The starting design is a 117-residue nanobody (VHH) that has no reliably placed pose on its target, a protein annotated as a methyltransferase from the Terrabacteria group, or possibly one domain of it. All structures and binding outcomes here are predicted by computation, with nothing measured.

Target sequence: MNNKVCVDLIVPSVEERYNVFIPVNKKTIEIIFLLNKAINDMTDGNFLISEHLSLINADTGAIYNVDNTFLENKILNGTKLILL

Starting nanobody: QVQLQESGGGLVQAGGSLRLSCKASGIAPKFYTKTWYRQAPGKERELVALIWGDVQWPTVDSVKGRFTISRDNVQNTVYLEMNNLKPEDTAVYYCNAKYGQRADYYWGQGTQVTVSS

Predicted complex (target, then binder):
């Protein structure tokens, strides 16, 4: 069983889409922190690091519980996510 | 001072249409992500549609093909056109504006949409 999922990440603030591999056993709040840092690095600081971001399922509109792991939130390969 | 005012909610029969408006004051329209959310009783709030700058993101699956988000920058207003309404669309609809990734975000008070069968 893979312990990672590949997701499509939409980041409206920088008008970008990324494919990212995420460990399923990390809490969503930890993943948001790592995404914050990674995107800040990739945009040479144009994406500002924030404590106020959420992950939202782009197909259903569900706002994920940040205290759940990706596995507990049932996020699968190919899931489209919005970081907003 | 930033304010968002939703309007256009009400009672409508299934198959009907409504147009929600979110008029903003105190913010420039091009620099904020504007989002429609809805919350039905006993359920969690969910994103319905979003628009940022001139980019429209697809509506979520449950409303795809029925709801359209648009904006009028002259009036600083964002619209949600809701067609072929179903009882499951019954909810309070909220407008939200968020400036990039900053803590500056604003909510309207919500507008009730009730769809009778």
């Amino acid at each position: 069983m893979n312990n990672k999922v590949c997701v499509d990440l939409i980041v409206p603030s920088v008008e970008e889409r990324y494919n990212v591999f995420i460990p399923v056993n990390k809490k969503t709040i930890e993943i948001i922190f790592l995404l914050n840092k990674a995107i800040n690095d990739m945009t040479d600081g144009n994406f500002l690091i924030s404590e106020h971001l959420s992950l939202i399922n782009a197909d259903t509109g569900a706002i994920y519980n940040v205290d759940n792991t990706f596995l507990e939130n049932k996020i699968l390969n190919g899931t489209k996510l919005i970081l907003l | 001072q930033v304010q968002l005012q939703e309007s256009g909610g009400g009672l409508v029969q299934a198959g009907g249409s409504l147009r929600l408006s979110c008029k903003a004051s105190g913010i420039a329209p091009k620099f904020y992500t504007k989002t429609w959310y809805r919350q039905a009783p006993g359920k969690e709030r969910e994103l319905v549609a979003l628009i940022w700058g001139d980019v429209q993101w697809p509506t979520v699956d449950s409303v795809k093909g029925r709801f359209t988000i648009s904006r009028d920058n002259v009036q600083n207003t964002v619209y949600l056109e809701m067609n072929n309404l179903k009882p499951e669309d019954t909810a309070v609809y909220y407008c939200n504006a968020k400036y990039g990734q900053r803590a500056d975000y604003y909510w309207g008070q919500g507008t009730q949409v009730t769809v009778s069968s």

Numbering runs sequentially along each chain rather than by an antibody scheme. Residues belong to the binder unless marked as the target's.

## Step 1: p.Leu50Ala and p.Gly100Arg

With p.Leu50Ala in CDR2 and p.Gly100Arg in CDR3, predicted binding is weaker. Neither design docks convincingly, so contacts cannot explain the result. The starting sequence remains the baseline, the design each new mutation is made on.

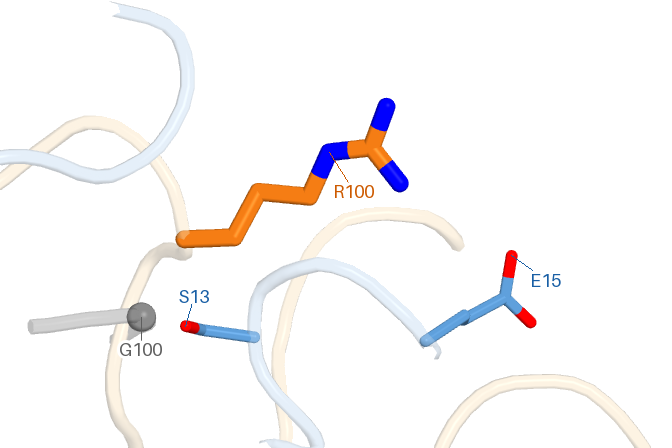
The p.Gly100Arg site, with the old residue in gray, the new one in orange, and target Ser13 and Glu15 in blue. Only one of the repeated predictions is pictured each time, with dashes for its possible hydrogen bonds; the text follows the consensus of the predictions, so the two can differ.

## Step 2: p.Leu50Asn

Predicted affinity falls with p.Leu50Asn, and leucine stays. A polar amide replaces a hydrophobic side chain, but there is still no trustworthy pose to interpret.

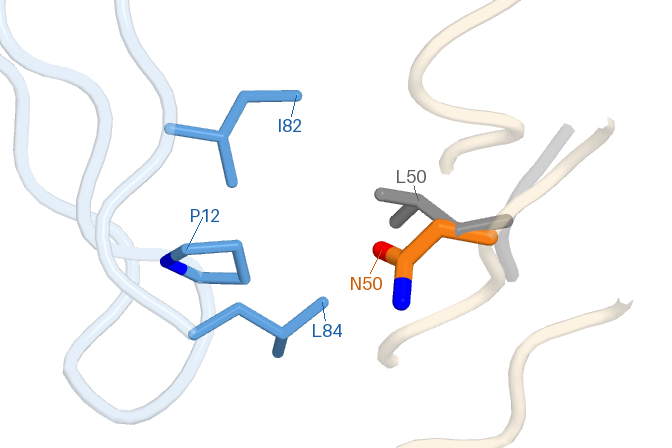
The p.Leu50Asn site with target Pro12, Ile82 and Leu84.

## Step 3: p.Gly100Gln

The p.Gly100Gln variant is predicted to bind more tightly and becomes the baseline. The nanobody now has a defined pose, with Gln100 lying against target Ser13 and Phe47 and hydrogen bonding to the backbone of target Leu48. Glutamine probably anchors CDR3 by supplying both packing surface and a neutral polar tip, which glycine lacks.

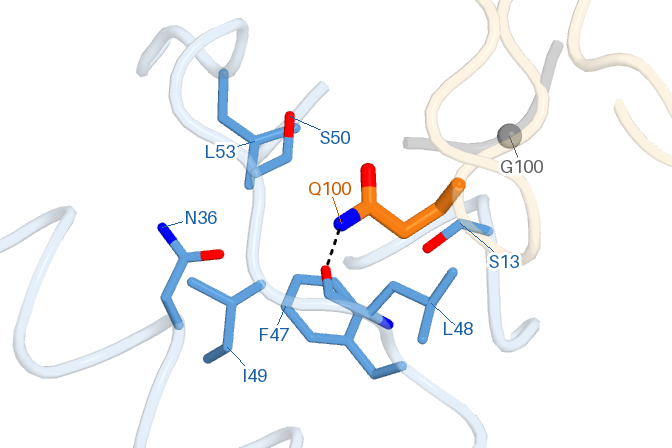
The p.Gly100Gln site among target residues including Ser13, Phe47 and Leu48.

## Step 4: p.Tyr105Val

In CDR3, p.Tyr105Val leaves predicted affinity about unchanged and is not kept. Tyr105 rests on target His52, whereas valine makes no lasting contact. In this baseline, the ring contact appears dispensable.

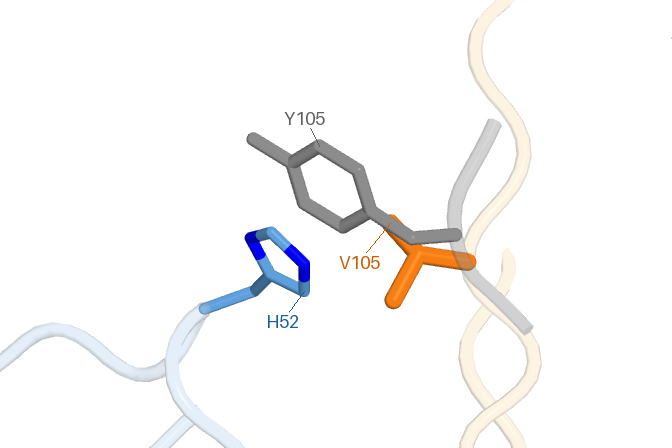
The p.Tyr105Val site with target His52.

## Step 5: p.Lys98Arg

Predicted affinity decreases with p.Lys98Arg in CDR3, so lysine stays. Both residues hydrogen bond to the backbone of target His52 and Leu84, but only lysine also packs against that leucine.

Although Trp52 gains contact with target Ser13, Trp57 leaves target Ala58, and Gln100 loses target Phe47 and its bond to target Leu48. The broader guanidinium group may unsettle neighboring contacts despite preserving the charge.

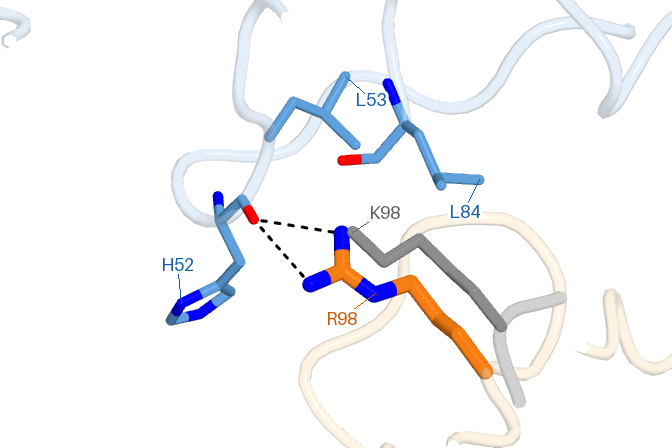
The p.Lys98Arg site with target His52, Leu53 and Leu84.

## Step 6: p.Thr33Val

With p.Thr33Val in CDR1, predicted binding is much the same, and the baseline stands. Exchanging a hydroxyl for a methyl preserves packing against target Leu84 and adds target Pro12, while Gln101 reaches target Leu48. The extra contacts bring no evident benefit.

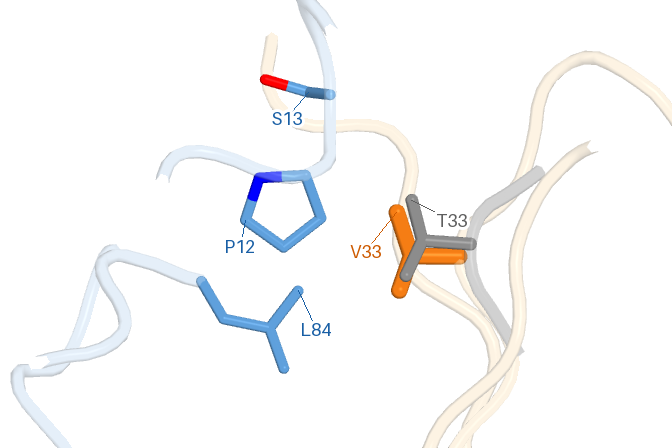
The p.Thr33Val site with target Pro12, Ser13 and Leu84.

## Step 7: p.Gln100Arg

The p.Gln100Arg variant is predicted to bind more weakly and is dropped. Glutamine's hold on target Ser13, Phe47 and Leu48 gives way to an uncertain pose. A longer, charged side chain plausibly fits this partly hydrophobic site poorly.

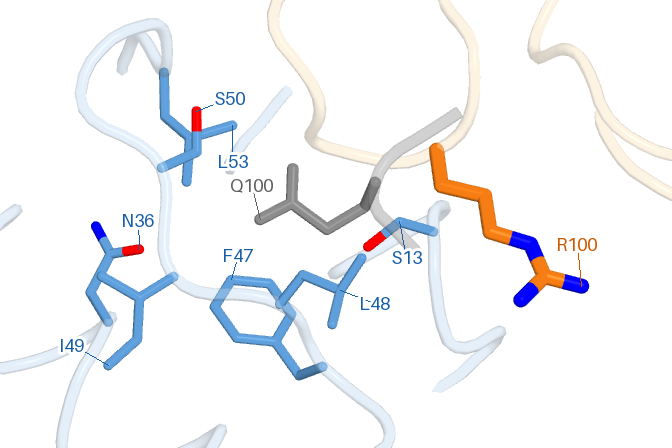
The p.Gln100Arg site among target residues including Ser13, Phe47 and Leu48.

## Step 8: p.Leu50Arg and p.Arg102Leu

Combining p.Leu50Arg with p.Arg102Leu in CDR3 makes predicted affinity far lower, and neither is kept. In the baseline, Leu50 sits against target Ile82 and Arg102 only grazes target Leu48; the variant cannot be placed reliably. Putting a charge on a hydrophobic patch is a likely cause, although the two effects are not separated.

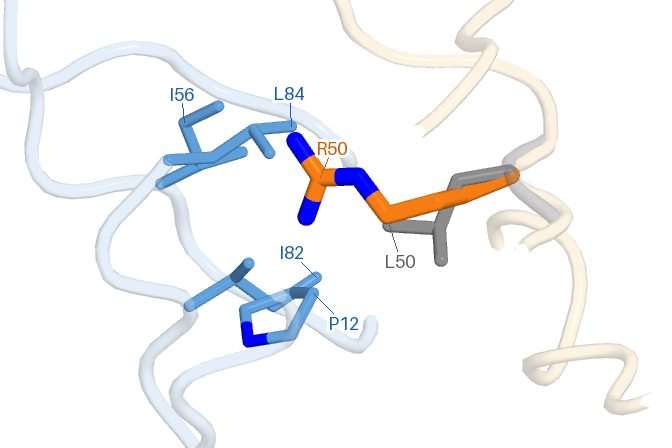
The p.Leu50Arg site, with the variant overlaid on the earlier pose, beside target Pro12, Ile56, Ile82 and Leu84.

## Step 9: p.Ala103Leu

Predicted affinity rises with p.Ala103Leu in CDR3, which joins the baseline. Alanine hardly reaches target Leu48, while leucine packs against it, suggesting a useful hydrophobic contact. Elsewhere, Leu50 gains target Pro12 and Gln100 loses target Ser13.

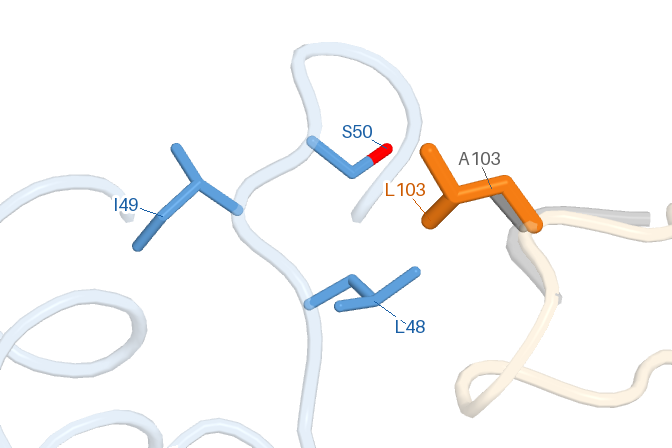
The p.Ala103Leu site with target Leu48, Ile49 and Ser50.

## Step 10: p.Arg102Ser

After p.Arg102Ser, predicted binding is weaker, so arginine stays. Both residues merely brush target Leu48, and the contacts do not explain the loss.

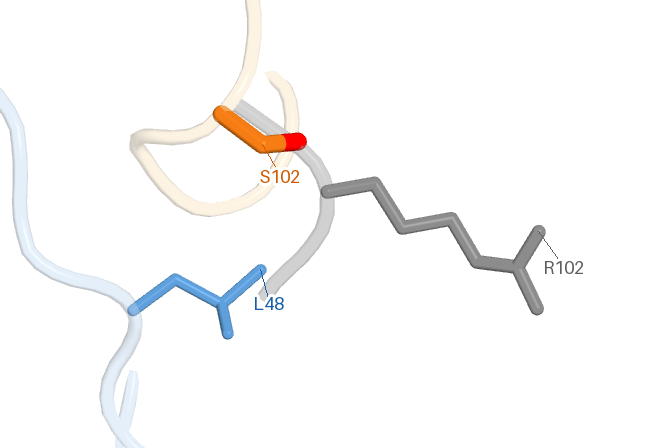
The p.Arg102Ser site with target Leu48.

## Step 11: p.Leu103Phe

Predicted affinity falls sharply with p.Leu103Phe, and leucine is retained. Where Leu103 nestles against target Leu48, phenylalanine leaves the whole pose in doubt. Taken with alanine, this suggests a site that rewards aliphatic reach but cannot accommodate a rigid ring.

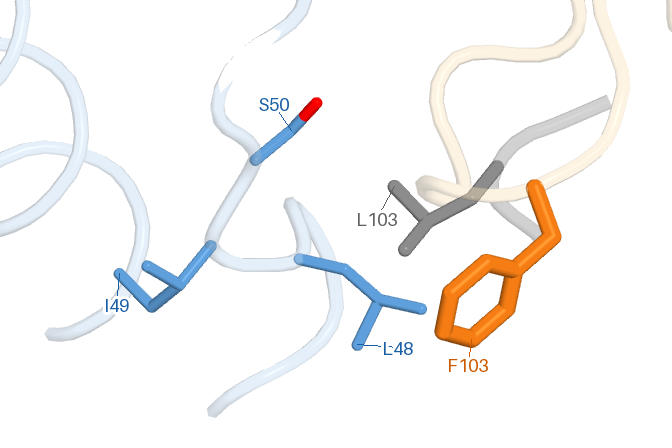
The p.Leu103Phe variant overlaid on the earlier pose, with target Leu48, Ile49 and Ser50.

## Step 12: p.Gln100Phe

With p.Gln100Phe, the nanobody is predicted to bind far more weakly, so the baseline holds. Gln100 contacts target Phe47 and Leu53 and bonds to the target Leu48 backbone. Phenylalanine instead lies against target Ser13, Leu53 and Leu84, without that bond.

Leu103 gains target Ser50, but Gln101 loses its bond to target Ser13 and its packing against target Asn46. Hydrophobic bulk seems a poor substitute for the amide.

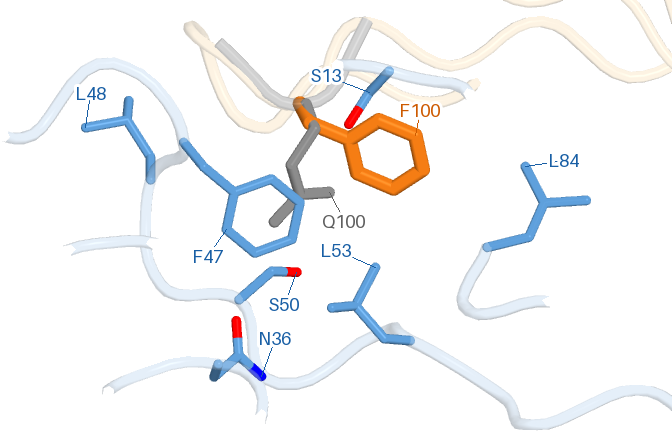
The p.Gln100Phe site among target residues including Ser13, Phe47, Leu48, Leu53 and Leu84.

## Step 13: p.Gly53Arg

Predicted affinity increases with p.Gly53Arg in CDR2, and the mutation is carried forward. Neither residue touches the target consistently, so contacts offer no explanation. Reduced loop flexibility or altered charge could contribute, but both are conjecture.

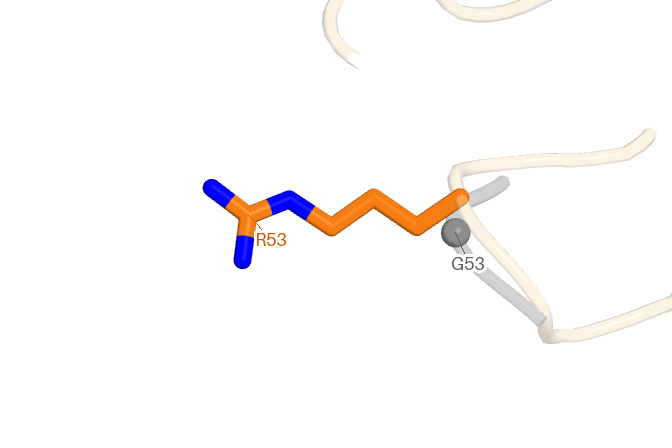
The p.Gly53Arg site, with no target residue near enough to draw.

## Step 14: p.Tyr105Ala

Predicted binding is much weaker with p.Tyr105Ala, which is discarded. Alanine gives up tyrosine's contact with target His52. Gln100 also loses target Leu53 and its bond to target Leu48, and Gln101 loses target Asn46. New contacts of Trp57, Lys98 and Gln100 with target Glu15, His52 and Ser13, respectively, do not compensate.

Since valine is tolerated in step 4 without touching target His52, side-chain bulk here may help support CDR3, though the baselines differ.

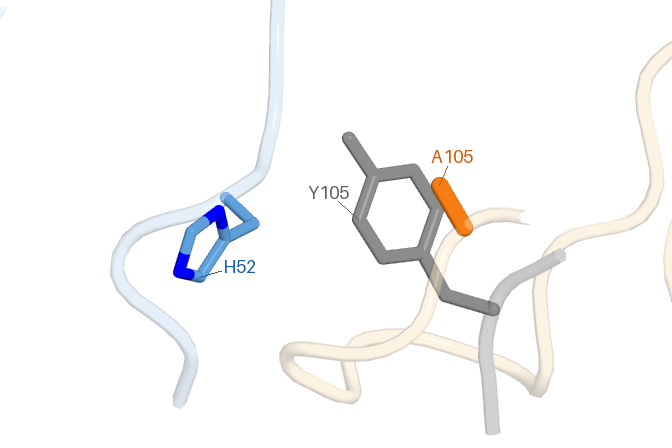
The p.Tyr105Ala site with target His52.

## Step 15: p.Val55Ser and p.Gln100Gly

Together, p.Val55Ser in CDR2 and p.Gln100Gly give much lower predicted affinity, and both are dropped. Position 55 skims target Glu15 either way, whereas glycine loses glutamine's contacts with target Phe47, Leu48 and Leu53.

Leu103 shifts from target Leu48 to target His52, Gln101 shifts from target Asn46 to target Leu48, and Tyr37 leaves target Ile56. Step 3 makes the loss of glutamine the likelier cause, but serine is not tested alone.

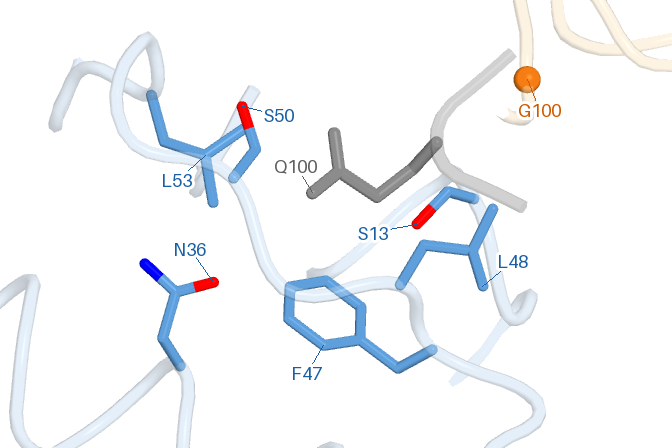
The p.Gln100Gly site among target residues including Phe47, Leu48 and Leu53.

## Step 16: p.Tyr105Arg

Predicted affinity decreases steeply with p.Tyr105Arg, so tyrosine remains. Arginine trades packing against target His52 for a hydrogen bond to its backbone. Gln100, Gln101 and Leu103 gain target Ser13, Leu48 and His52, respectively. However, Leu50 loses target Pro12, Gln100 loses target Phe47, and Lys98 loses its bond to target Leu84. As with alanine, the cost may lie in a wider rearrangement.

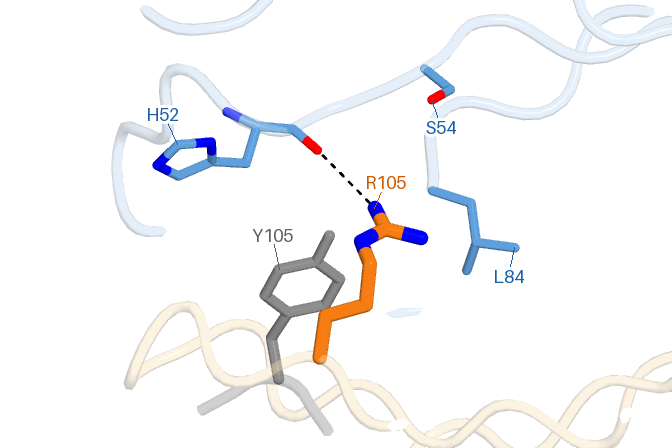
The p.Tyr105Arg site with target His52, Ser54 and Leu84.

## Step 17: p.Trp57Thr

The CDR2 variant p.Trp57Thr is predicted to bind more weakly and is set aside. Tryptophan covers target Ile10 and Pro12, a hydrophobic surface that threonine seems too short to reach. Leu103 picks up target Ser50, while Gln100 loses target Leu53.

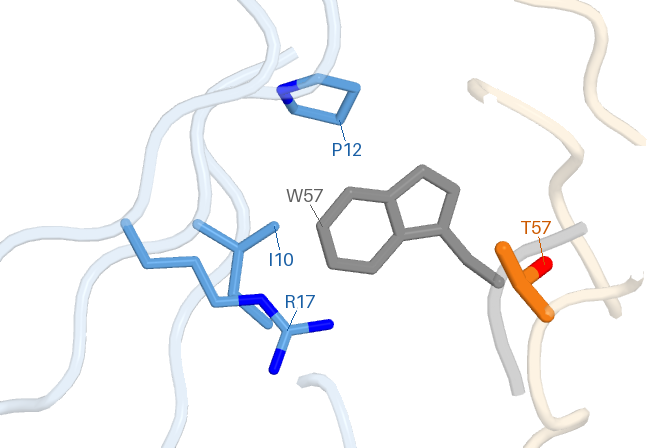
The p.Trp57Thr site with target Ile10, Pro12 and Arg17.

## Step 18: p.Trp52Thr and p.Gln101Arg

With p.Trp52Thr in CDR2 and p.Gln101Arg in CDR3, predicted binding is stronger, and both enter the baseline. Trp52 lies against target Pro12, Ser13 and Glu15; threonine gives up the serine contact and adds a hydrogen bond to the glutamate. Arg101 keeps glutamine's packing against target Asn46 and bonds to that residue instead of the target Ser13 backbone.

The backbones of Arg53 and Asp54 now also bond to target Glu15, perhaps because the smaller threonine lets the loop approach. This brings Asp54 near a like charge, while Leu50 loses target Ile82 and Gln100 loses target Leu53. Neither mutation can be credited alone.

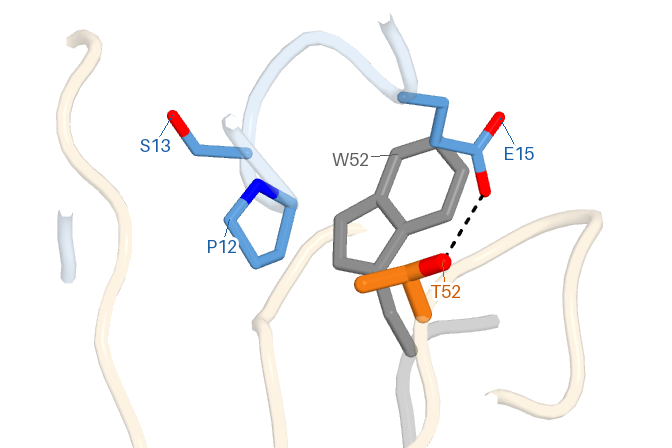
The p.Trp52Thr site with target Pro12, Ser13 and Glu15.

## Step 19: p.Leu50Ile and p.Tyr105Phe

Predicted affinity holds roughly level with p.Leu50Ile and p.Tyr105Phe, so neither is adopted. Ile50 adds target Ile82 and Leu84 to leucine's contact with target Pro12. Phe105 rests on target His52 but lacks the hydrogen bond that Tyr105 now makes to target Ser50.

Trp57 gains target Pro12, Val55 loses its backbone bond to target Glu15, and Val60 leaves target Asp59. The gains and losses may cancel.

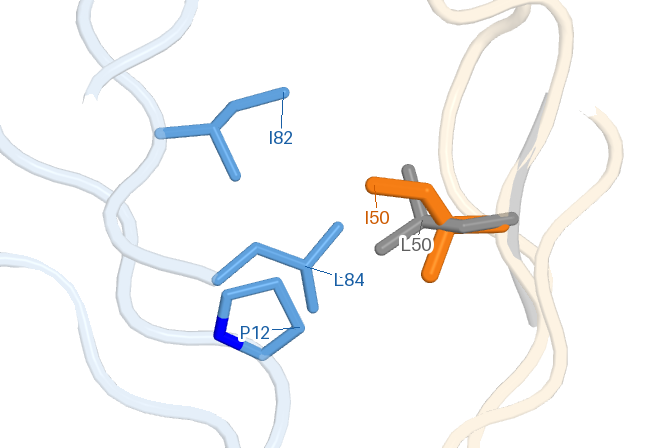
The p.Leu50Ile site with target Pro12, Ile82 and Leu84.

## The resulting design

The best design is the one from step 18, carrying p.Trp52Thr, p.Gly53Arg, p.Gly100Gln, p.Gln101Arg and p.Ala103Leu. It is predicted to bind far more tightly than the start, with a confidently modelled interface.

Final sequence: QVQLQESGGGLVQAGGSLRLSCKASGIAPKFYTKTWYRQAPGKERELVALITRDVQWPTVDSVKGRFTISRDNVQNTVYLEMNNLKPEDTAVYYCNAKYQRRLDYYWGQGTQVTVSS

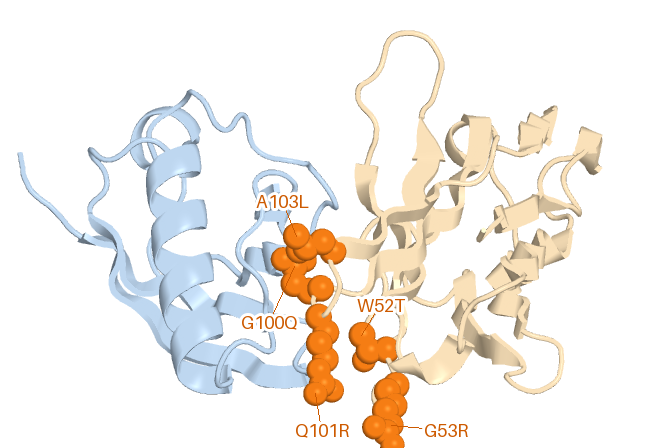
The whole final complex, with the target in pale blue, the binder in pale orange, and side chains that differ from the start as orange spheres.

## What this target wants

The predictions favor a CDR3 that combines hydrogen bonds to the target backbone with well-sized packing. That means glutamine at 100 for target Phe47 and Leu48, lysine at 98 for target His52 and Leu84, and leucine at 103 against target Leu48. Tyrosine suits 105, with valine and phenylalanine tolerated in the backgrounds tried.

In CDR2, they favor an aliphatic residue at 50 near target Pro12 and tryptophan at 57 over target Ile10. Thr52 and the backbone of residues 53 to 55 bond to target Glu15, though Thr52 is supported only together with Arg101, which engages target Asn46. Arginine is also preferred at 53 and 102, for unclear reasons.

The framework adds contacts that no mutation tests: Tyr37 with target Ile63, Leu47 with target Ile56 and Gly61, and Val60 and Asp61 around target Asp59.

The predictions argue against glycine, arginine or phenylalanine at 100, arginine at 98, alanine or phenylalanine at 103, alanine or arginine at 105, threonine at 57, serine at 102, and asparagine or probably arginine at 50.